# Shaping a nanobody against bacterial 5-hydroxyisourate hydrolase

A tyrosine in the C-terminal loop is the landmark of this site on bacterial 5-hydroxyisourate hydrolase, and it shares the surface with histidines, leucines and an arginine. The binder is a nanobody, a single antibody domain whose three binding loops, CDR1 to CDR3, rise from a framework. All structures and binding effects described here are computed, and none has been measured.

Target sequence: MGKLTTHVLDTANGKPGTNIIISLYQRTDSGSTLIKSTTTNHDGRTDEPLLEGQSLTAGKYELVFETAQYFRAIGVEVDEIPFLDDVVIRFGLNNTEQHYHVPLLVSPYSFSTYRGS

Starting nanobody: QVQLVESGGGVVQPGRSLRLSCAASGFTFRTLFDGWYRQAPGKQRELVASIFTLSGIIYYADSVKGRFTISRDNSKNTMYLQMNSLKPEDTAVYYCAKVIPPSDDDMEMVWGQGTQVTVSS

Backbone model:
């Protein structure tokens, strides 16, 4: 059964990205529609997949990670206008029976993602 | 399991150099991130230098920029931290860390045991 998952690691501090707000949107020609908003748990994961089963449909998607808010909340010094604000990843899903993993390695100055599976 | 073993730490005088090594062994997934962290007594662990594997982008903390160099030898599964012009404030336990994807929907940060670097006259 297919699913969409994520995982956030804070590479600046060498730990999971805990309590980060994540919003998932489906993108269409007319704009973006919010599908769900959640937070990462103590391991930097979401407690449930972002999409699974029948809710996992082919299409264009966008994940928004509120990373600047996270770094401020844990006491990291960031500028008033942070270099990295929200981190936005736009991606496509095709095979609804696959596991899609869109993780985030993040610091105040850089990030990296990849497709798991 | 992936294991990381640091070596090359020691006691040196200010201005001298040390080269730390981090050898990886065991079953390894593709590495996503390589990092050297350090922790001085009573302080939080801080990132000193890192490589994001896919982009090849290298980061250095301001306190070590120009003095430290991170590198990798993929044929030996070993990461290095060349530390030049060492200062007393570089005294800390140094840890290497890697991020690996042990499964399709997971990432794991793997840590070494640490090696002590002491810079004193």
């Amino acid at each position: 059964m297919g699913k969409l998952t994520t995982h956030v690691l804070d590479t600046a501090n060498g730990k999971p990205g805990t309590n980060i707000i994540i919003s998932l949107y489906q993108r269409t020609d007319s704009g973006s529609t919010l599908i769900k908003s959640t937070t990462t748990n103590h391991d930097g994961r979401t407690d449930e997949p972002l999409l699974e089963g029948q809710s996992l449909t082919a299409g264009k998607y966008e994940l928004v990670f509120e990373t600047a808010q996270y770094f401020r909340a844990i006491g990291v010094e960031v500028d008033e206008i942070p270099f990295l604000d929200d981190v936005v990843i736009r991606f496509g899903l095709n095979n609804t029976e696959q596991h899609y993993h869109v993780p985030l390695l993040v610091s105040p100055y850089s990030f990296s993602t990849y497709r798991g599976s | 399991q992936v294991q990381l073993v640091e070596s090359g730490g020691g006691v040196v005088q200010p201005g001298r150099s040390l080269r730390l090594s981090c050898a990886a062994s065991g079953f390894t997934f593709r590495t996503l991130f390589d990092g050297w962290y350090r922790q001085a007594p009573g302080k939080q662990r801080e990132l000193v230098a890192s490589i994001f594997t896919l982009s090849g982008i290298i980061y250095y903390a301001d306190s070590v920029k120009g003095r430290f160099t991170i590198s990798r030898d993929n044929s030996k599964n070993t990461m290095y931290l060349q530390m030049n012009s060492l200062k007393p404030e570089d005294t800390a336990v140094y840890y290497c860390a890697k991020v690996i994807p042990p499964s399709d929907d997971d990432m794991e940060m793997v840590w070494g045991q640490g090696t002590q670097v002491t810079v004193s006259s």

Residues are numbered sequentially along each chain, without an antibody numbering scheme. All mutations are in the binder. Each variant is built from and compared with the working design, meaning the best one so far.

## Asp104Pro

What happens when proline replaces this CDR3 aspartate?

Asp104Pro is predicted to be tolerated, with no real change, and is not kept. The aspartate rests against target Ser117. Proline holds that contact and adds a hydrogen bond between the backbones, while binder Asp105 leaves target His101, so gain and loss may cancel.

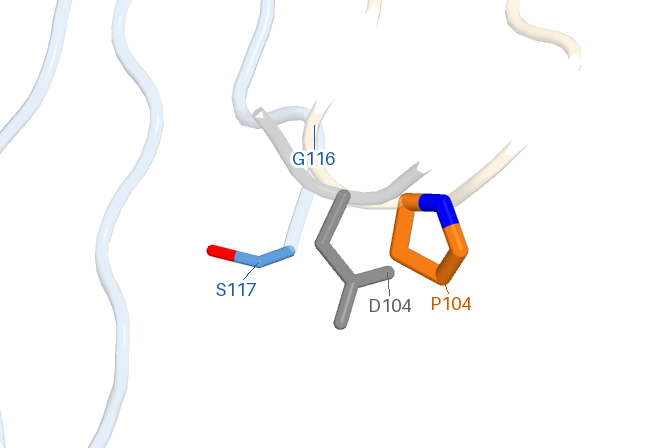
Asp104Pro beside target Gly116 and Ser117, with the old side chain gray, the new one orange and target residues blue. Throughout, dashed lines are the polar contacts of just the one model drawn; the text goes by what most predictions agree on, which may be fewer bonds.

## Tyr59Gly

How does CDR2 fare with glycine in place of its tyrosine?

The prediction for Tyr59Gly is neutral, so the working design stands. The ring lies against target Tyr109, whereas glycine makes no lasting contact. That aromatic pairing apparently contributes little.

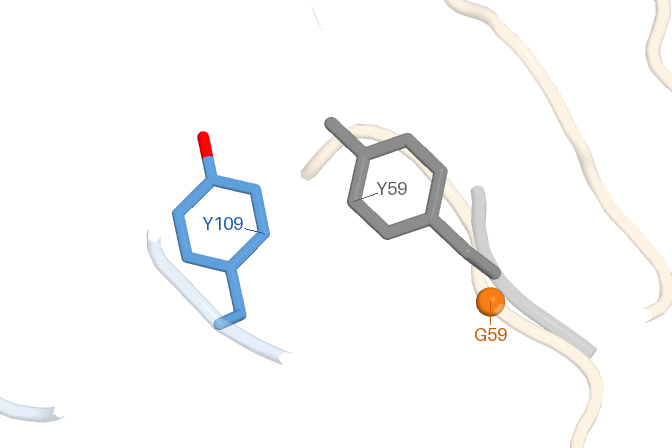
Tyr59Gly with target Tyr109.

## Leu54Tyr

What does an aromatic ring do at CDR2 position 54?

Leu54Tyr is predicted to be tolerated without benefit and is set aside. Leucine only grazes target Thr113 and Tyr114, and tyrosine finds no steady partner, so there seems little to lose.

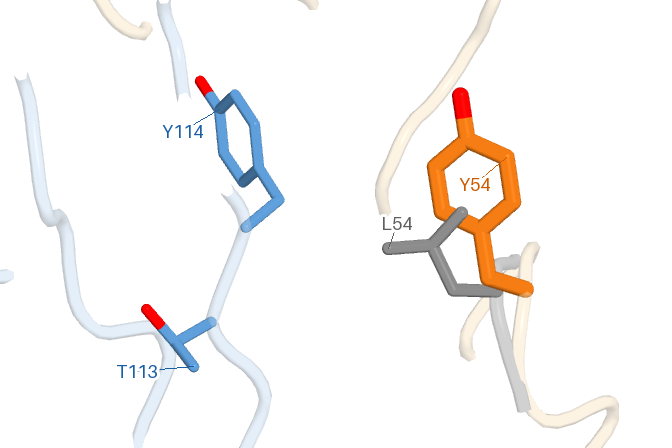
Leu54Tyr near target Thr113 and Tyr114.

## Val99Phe

What if this CDR3 valine grows into phenylalanine?

Val99Phe is predicted to be damaging, and valine stays. Valine sits against target Leu9 and Leu105, and phenylalanine touches both while also reaching target Tyr114. The contacts alone do not explain the setback, though the ring may be too bulky here.

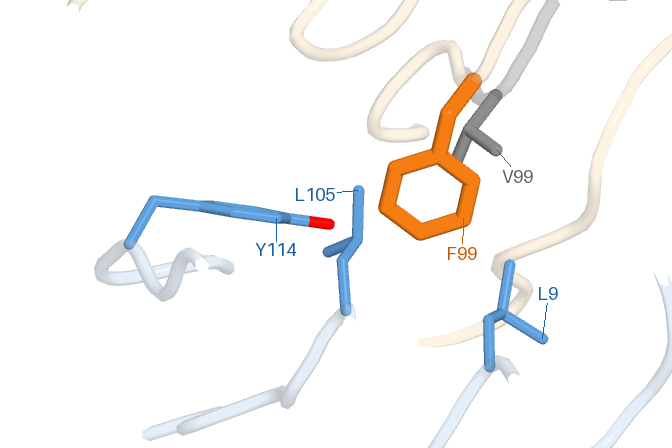
Val99Phe with target Leu9, Leu105 and Tyr114.

## Leu54Val + Val99Met + Asp105Trp

How do these hydrophobic mutations in CDR2 and CDR3 behave together?

The combination is predicted to be damaging and is dropped. Val54 remains at the fringe, Met99 keeps valine's partners, and position 105 shifts from target His101 to His99. Binder Met107 loses target Leu9, which binder Met109 takes up in exchange for target Gly14. Crowding at position 99 would fit the Val99Phe result, but no single mutation can be blamed.

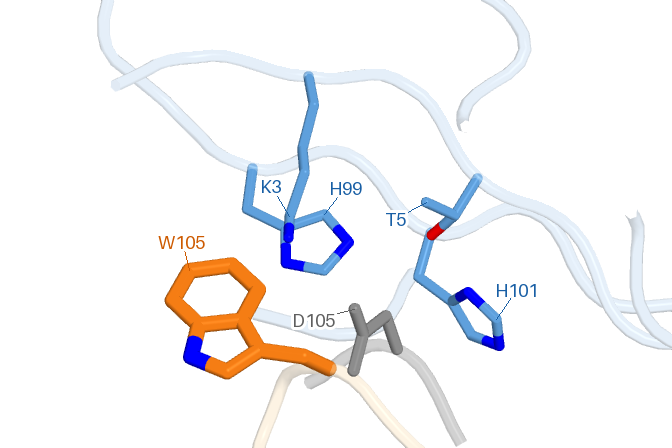
Asp105Trp with target Lys3, Thr5, His99 and His101.

## Phe52Leu

What follows from trading this CDR2 ring for leucine?

Phe52Leu is predicted to be advantageous and enters the working design. Phenylalanine meets target Leu105 and Ser112, while leucine retains only Ser112. A lost contact does not account for the gain; perhaps the smaller side chain settles more easily against the target's strands.

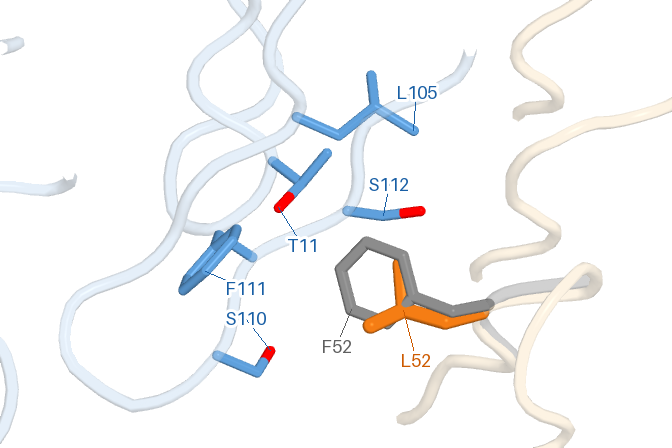
Phe52Leu with target residues including Leu105 and Ser112.

## Met109Phe

How does phenylalanine compare with methionine late in CDR3?

Met109Phe is advantageous in the prediction and is carried forward with Leu52. Methionine lies against target Gly14 alone, whereas the ring spreads over target Leu9, Thr11, Gly14 and Lys15. Glycine leaves its backbone exposed, which probably suits a broad, flat partner.

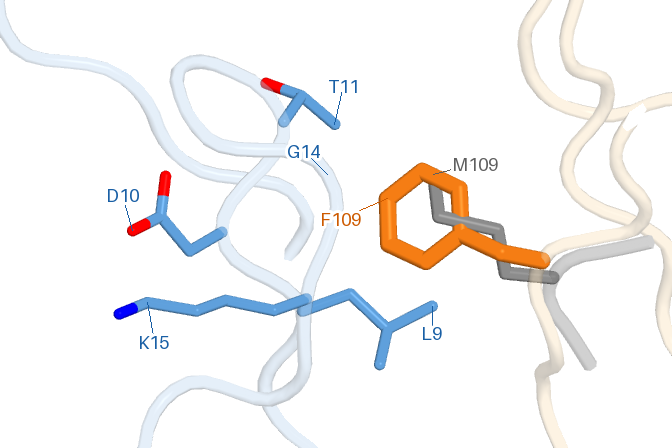
Met109Phe with target Leu9, Thr11, Gly14 and Lys15.

## Phe33Tyr + Asp104Pro + Met107Phe

What comes of adding a hydroxyl in CDR1 and a proline and phenylalanine in CDR3?

This variant is predicted to be severely damaging and is discarded. Tyr33 still meets target Thr11, and Phe107 keeps methionine's backbone hydrogen bond to target His7 and its contacts with His7, Leu9, Pro103 and Leu105. Pro104 only brushes the target's tail. Binder Asp105 trades target His101 for a hydrogen bond to His99, and binder Asp106 bonds to target His7. These shifts do not explain so large a loss.

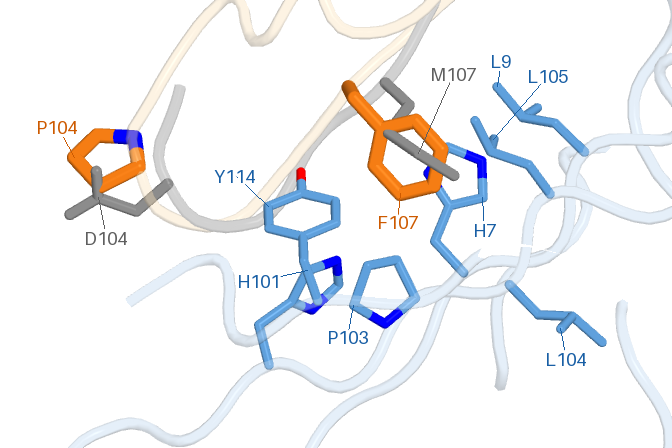
Met107Phe + Asp104Pro with target residues including His7, Leu9, Pro103 and Leu105.

## Phe33Gly

What if CDR1 position 33 has no side chain?

Phe33Gly is predicted to be highly damaging, so phenylalanine remains. Its contact with target Thr11 vanishes, and binder Leu52, Leu54 and Val99 lose target Ser112, Tyr114 and Leu9, respectively. Binder Asp106 gains a hydrogen bond to target His7, evidently too little to compensate. The scattered losses suggest that the ring braces neighboring loops.

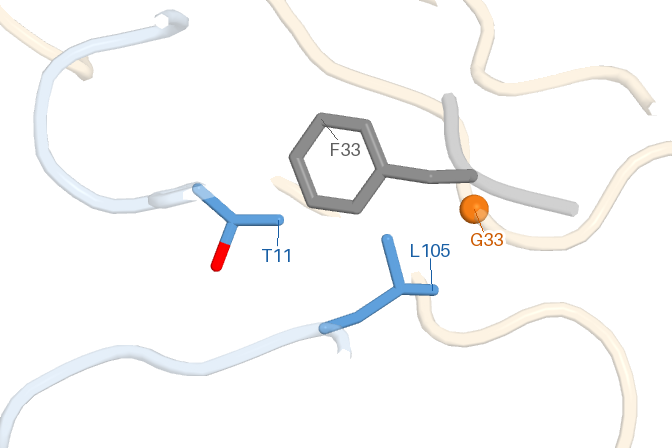
Phe33Gly with target Thr11 and Leu105.

## Phe109Val

How does a small, branched side chain do at CDR3 position 109?

Heavy damage is predicted for Phe109Val, and it is not kept. Valine reaches target Leu9 but gives up Thr11, Gly14 and Lys15. Hydrophobicity alone seems insufficient without the breadth to cover this patch.

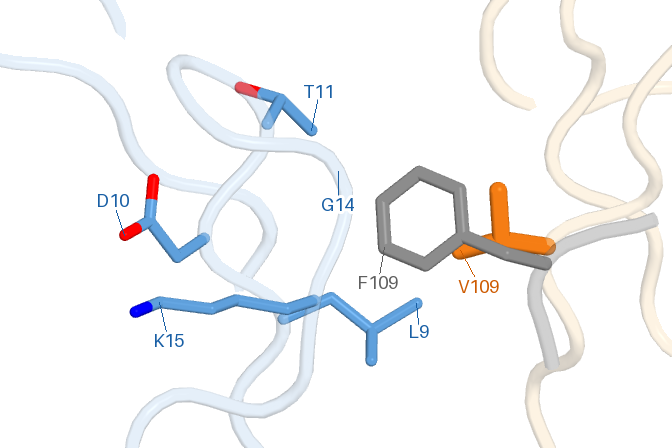
Phe109Val with target Leu9, Thr11, Gly14 and Lys15.

## Leu54Ile

Does the branching of CDR2 residue 54 matter?

Leu54Ile is predicted to be tolerated, making no appreciable difference, and leucine stays. In the working design leucine now rests on target Tyr114, and isoleucine does the same. Either shape appears to serve.

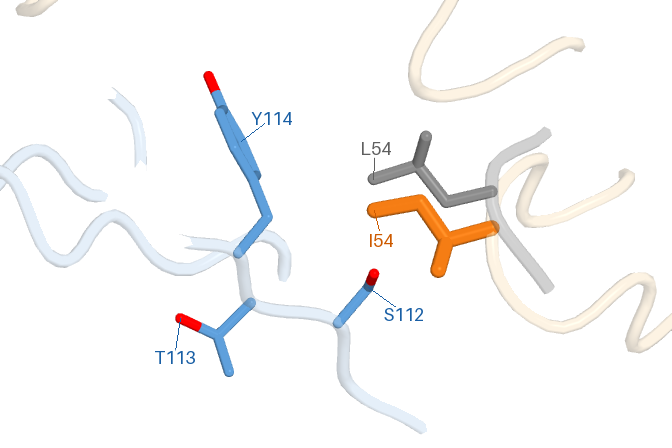
Leu54Ile with target Ser112, Thr113 and Tyr114.

## Leu32Phe + Leu54Phe + Asp104Asn

What results from new rings in CDR1 and CDR2 and a neutral amide in CDR3?

Together they are predicted to be damaging, and none is retained. Phe32 keeps leucine's contact with target Tyr114, but Phe54 only skims it. Asn104 releases target Ser117, binder Asp105 moves there from target His99, and binder Leu52 loses target Ser112. The rings may crowd the tyrosine, although the effects cannot be separated.

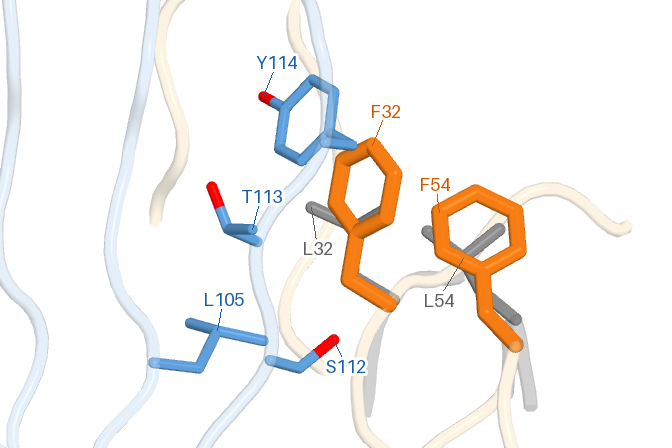
Leu32Phe + Leu54Phe with target Leu105, Ser112, Thr113 and Tyr114.

## Leu32Tyr + Asp104Pro + Phe109Met

What if methionine returns to position 109 alongside a CDR1 tyrosine and a CDR3 proline?

The predicted effect is damaging, leaving the working design unchanged. Tyr32 and Pro104 maintain the contacts with target Tyr114 and Ser117, and binder Asp105 swaps target His101 for a hydrogen bond to His99. Met109 covers only target Gly14. Undoing the earlier gain there is a plausible cause, though this variant does not isolate it.

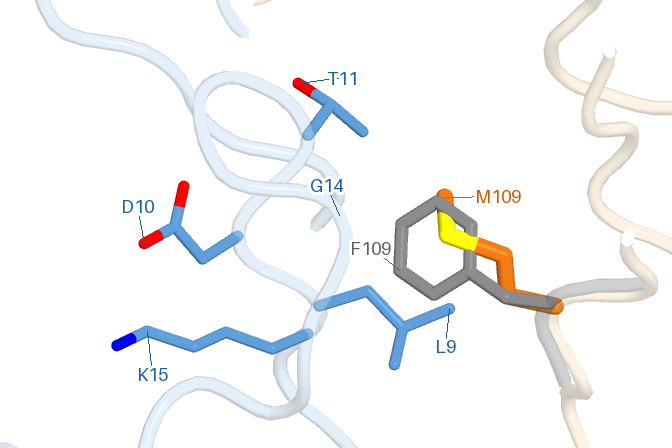
Phe109Met with target Leu9, Thr11, Gly14 and Lys15.

## Ser55Thr + Ile100Val + Phe109Met

And if that methionine comes with conservative mutations in CDR2 and CDR3?

This set is predicted to be severely damaging and is dropped. Positions 55 and 100 have no stable target contact before or after, and Met109 again retreats to target Gly14. Binder Leu52, Leu54 and Asp104 lose their partners, while binder Asp106 gains hydrogen bonds to target His7 and His101. Residues outside the interface may therefore help position the loops.

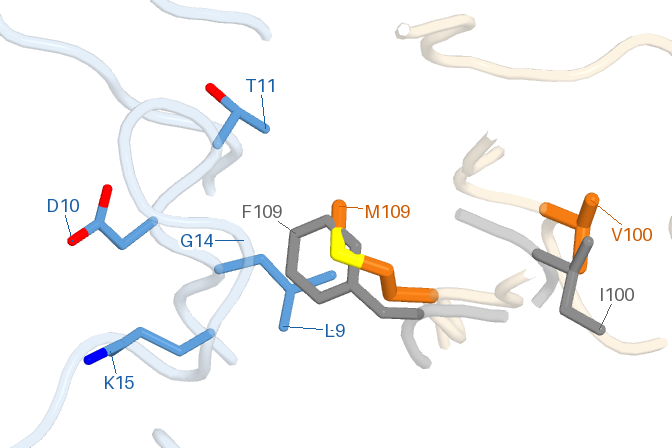
Phe109Met + Ile100Val with target Leu9, Thr11, Gly14 and Lys15.

## Leu32Val + Pro101Thr + Met107Glu

How does a smaller CDR1 residue combine with a more polar CDR3?

The trio is predicted to be advantageous, and all three join the working design. Val32 keeps target Tyr114 and adds Leu105, while Thr101 settles against target Tyr114, which proline only grazed. Glu107 retains methionine's contacts with target His7, Leu9 and Pro103 and exchanges Leu105 for Tyr114. Where methionine bonded to target His7 through its backbone, glutamate hydrogen-bonds to His7, His101 and Tyr114. A carboxylate plausibly suits these donors, though the credit belongs to the whole set.

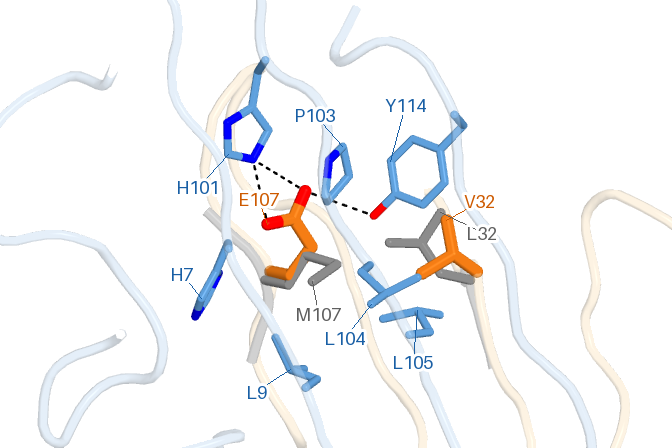
Met107Glu + Leu32Val with target residues including His7, His101, Leu105 and Tyr114.

## Val32Phe

What does phenylalanine do at CDR1 position 32 on its own?

Val32Phe is predicted to be damaging, so valine is retained. The ring keeps target Tyr114 but loses Leu105, although binder Val99 picks up that leucine and binder Phe109 reaches target Asp10. Both earlier variants with a ring here also fared worse, suggesting limited room.

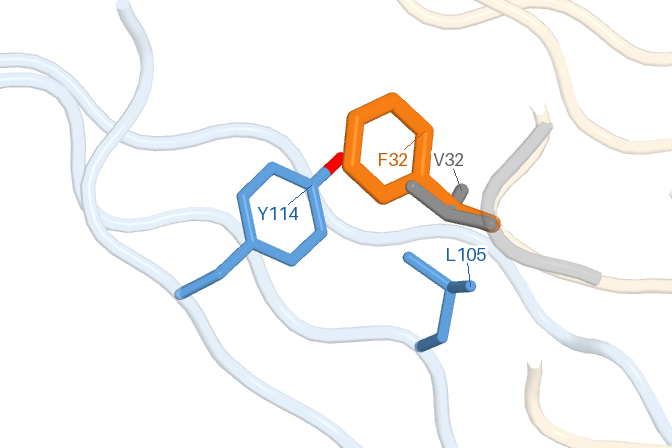
Val32Phe with target Leu105 and Tyr114.

## Glu107Ala

What happens when the CDR3 glutamate is shortened to alanine?

Glu107Ala is predicted to be highly damaging and is rejected. Only a backbone hydrogen bond to target His7 is left, with nothing reaching target Leu9, His101, Pro103 or Tyr114. Both the glutamate's polar tip and its carbon stem probably contribute.

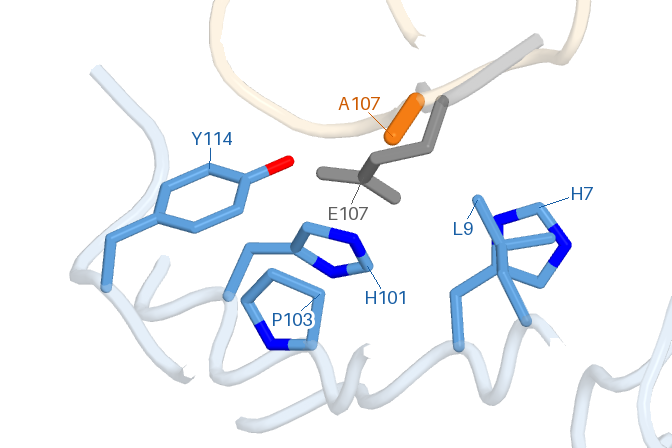
Glu107Ala with target His7, Leu9, His101, Pro103 and Tyr114.

## Asp105Ile

Does charge matter at CDR3 position 105?

Asp105Ile is predicted to be tolerated, about level with the working design, and is not adopted. Isoleucine preserves the backbone hydrogen bond to target Arg45 and the contacts with His99 and His101. It adds a backbone bond to target His101, while binder Glu107 loses its close fit against target Tyr114. Backbone bonding needs no charged side chain, which may explain the indifference.

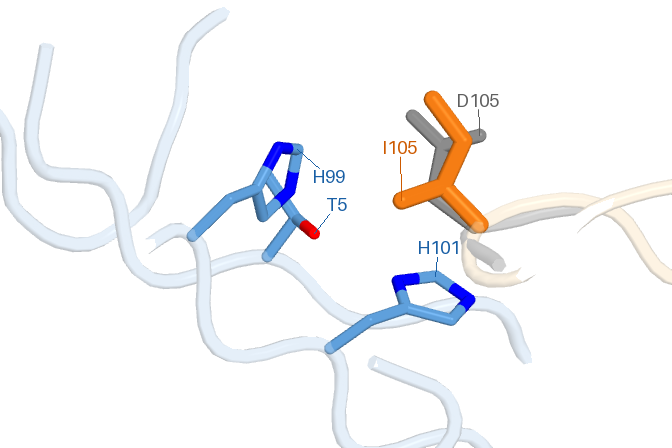
Asp105Ile with target Thr5, His99 and His101.

## Leu32Val + Phe52Leu + Pro101Thr + Met107Glu + Met109Phe

Which design comes out best overall?

The nanobody with these five mutations is predicted to be far better than the starting one, and its interface is modelled with confidence.

Final nanobody: QVQLVESGGGVVQPGRSLRLSCAASGFTFRTVFDGWYRQAPGKQRELVASILTLSGIIYYADSVKGRFTISRDNSKNTMYLQMNSLKPEDTAVYYCAKVITPSDDDEEFVWGQGTQVTVSS

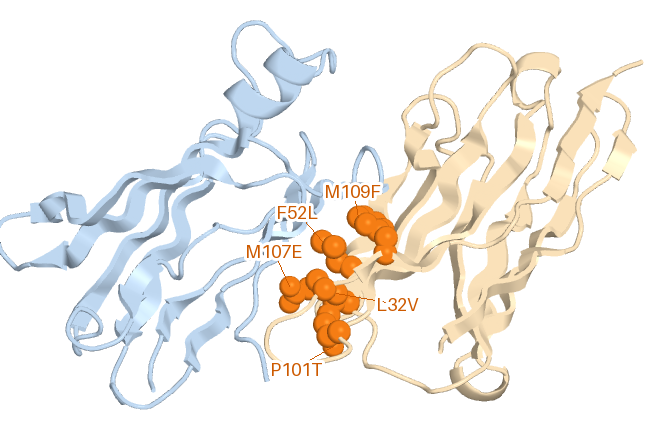
The final complex, with the target pale blue, the binder pale orange and the side chains that differ from the start as orange spheres.

What does this target want from a binder?

The predictions favor a broad ring at binder position 109, covering target Leu9, Thr11, Gly14 and Lys15, and glutamate at binder position 107, reaching target His7, His101 and Tyr114. They also favor keeping binder Phe33 against target Thr11. Around these anchors, modest aliphatic side chains do best in the binder: valine at 32 and 99, and leucine at 52. Binder Thr101 lies against target Tyr114, but its own contribution is untested.

Binder positions 54, 59, 104 and 105 accept the single mutations tried with little predicted effect. The predictions argue against rings at 32, 52 and 99, and against cutting back the side chains at 33, 107 and 109.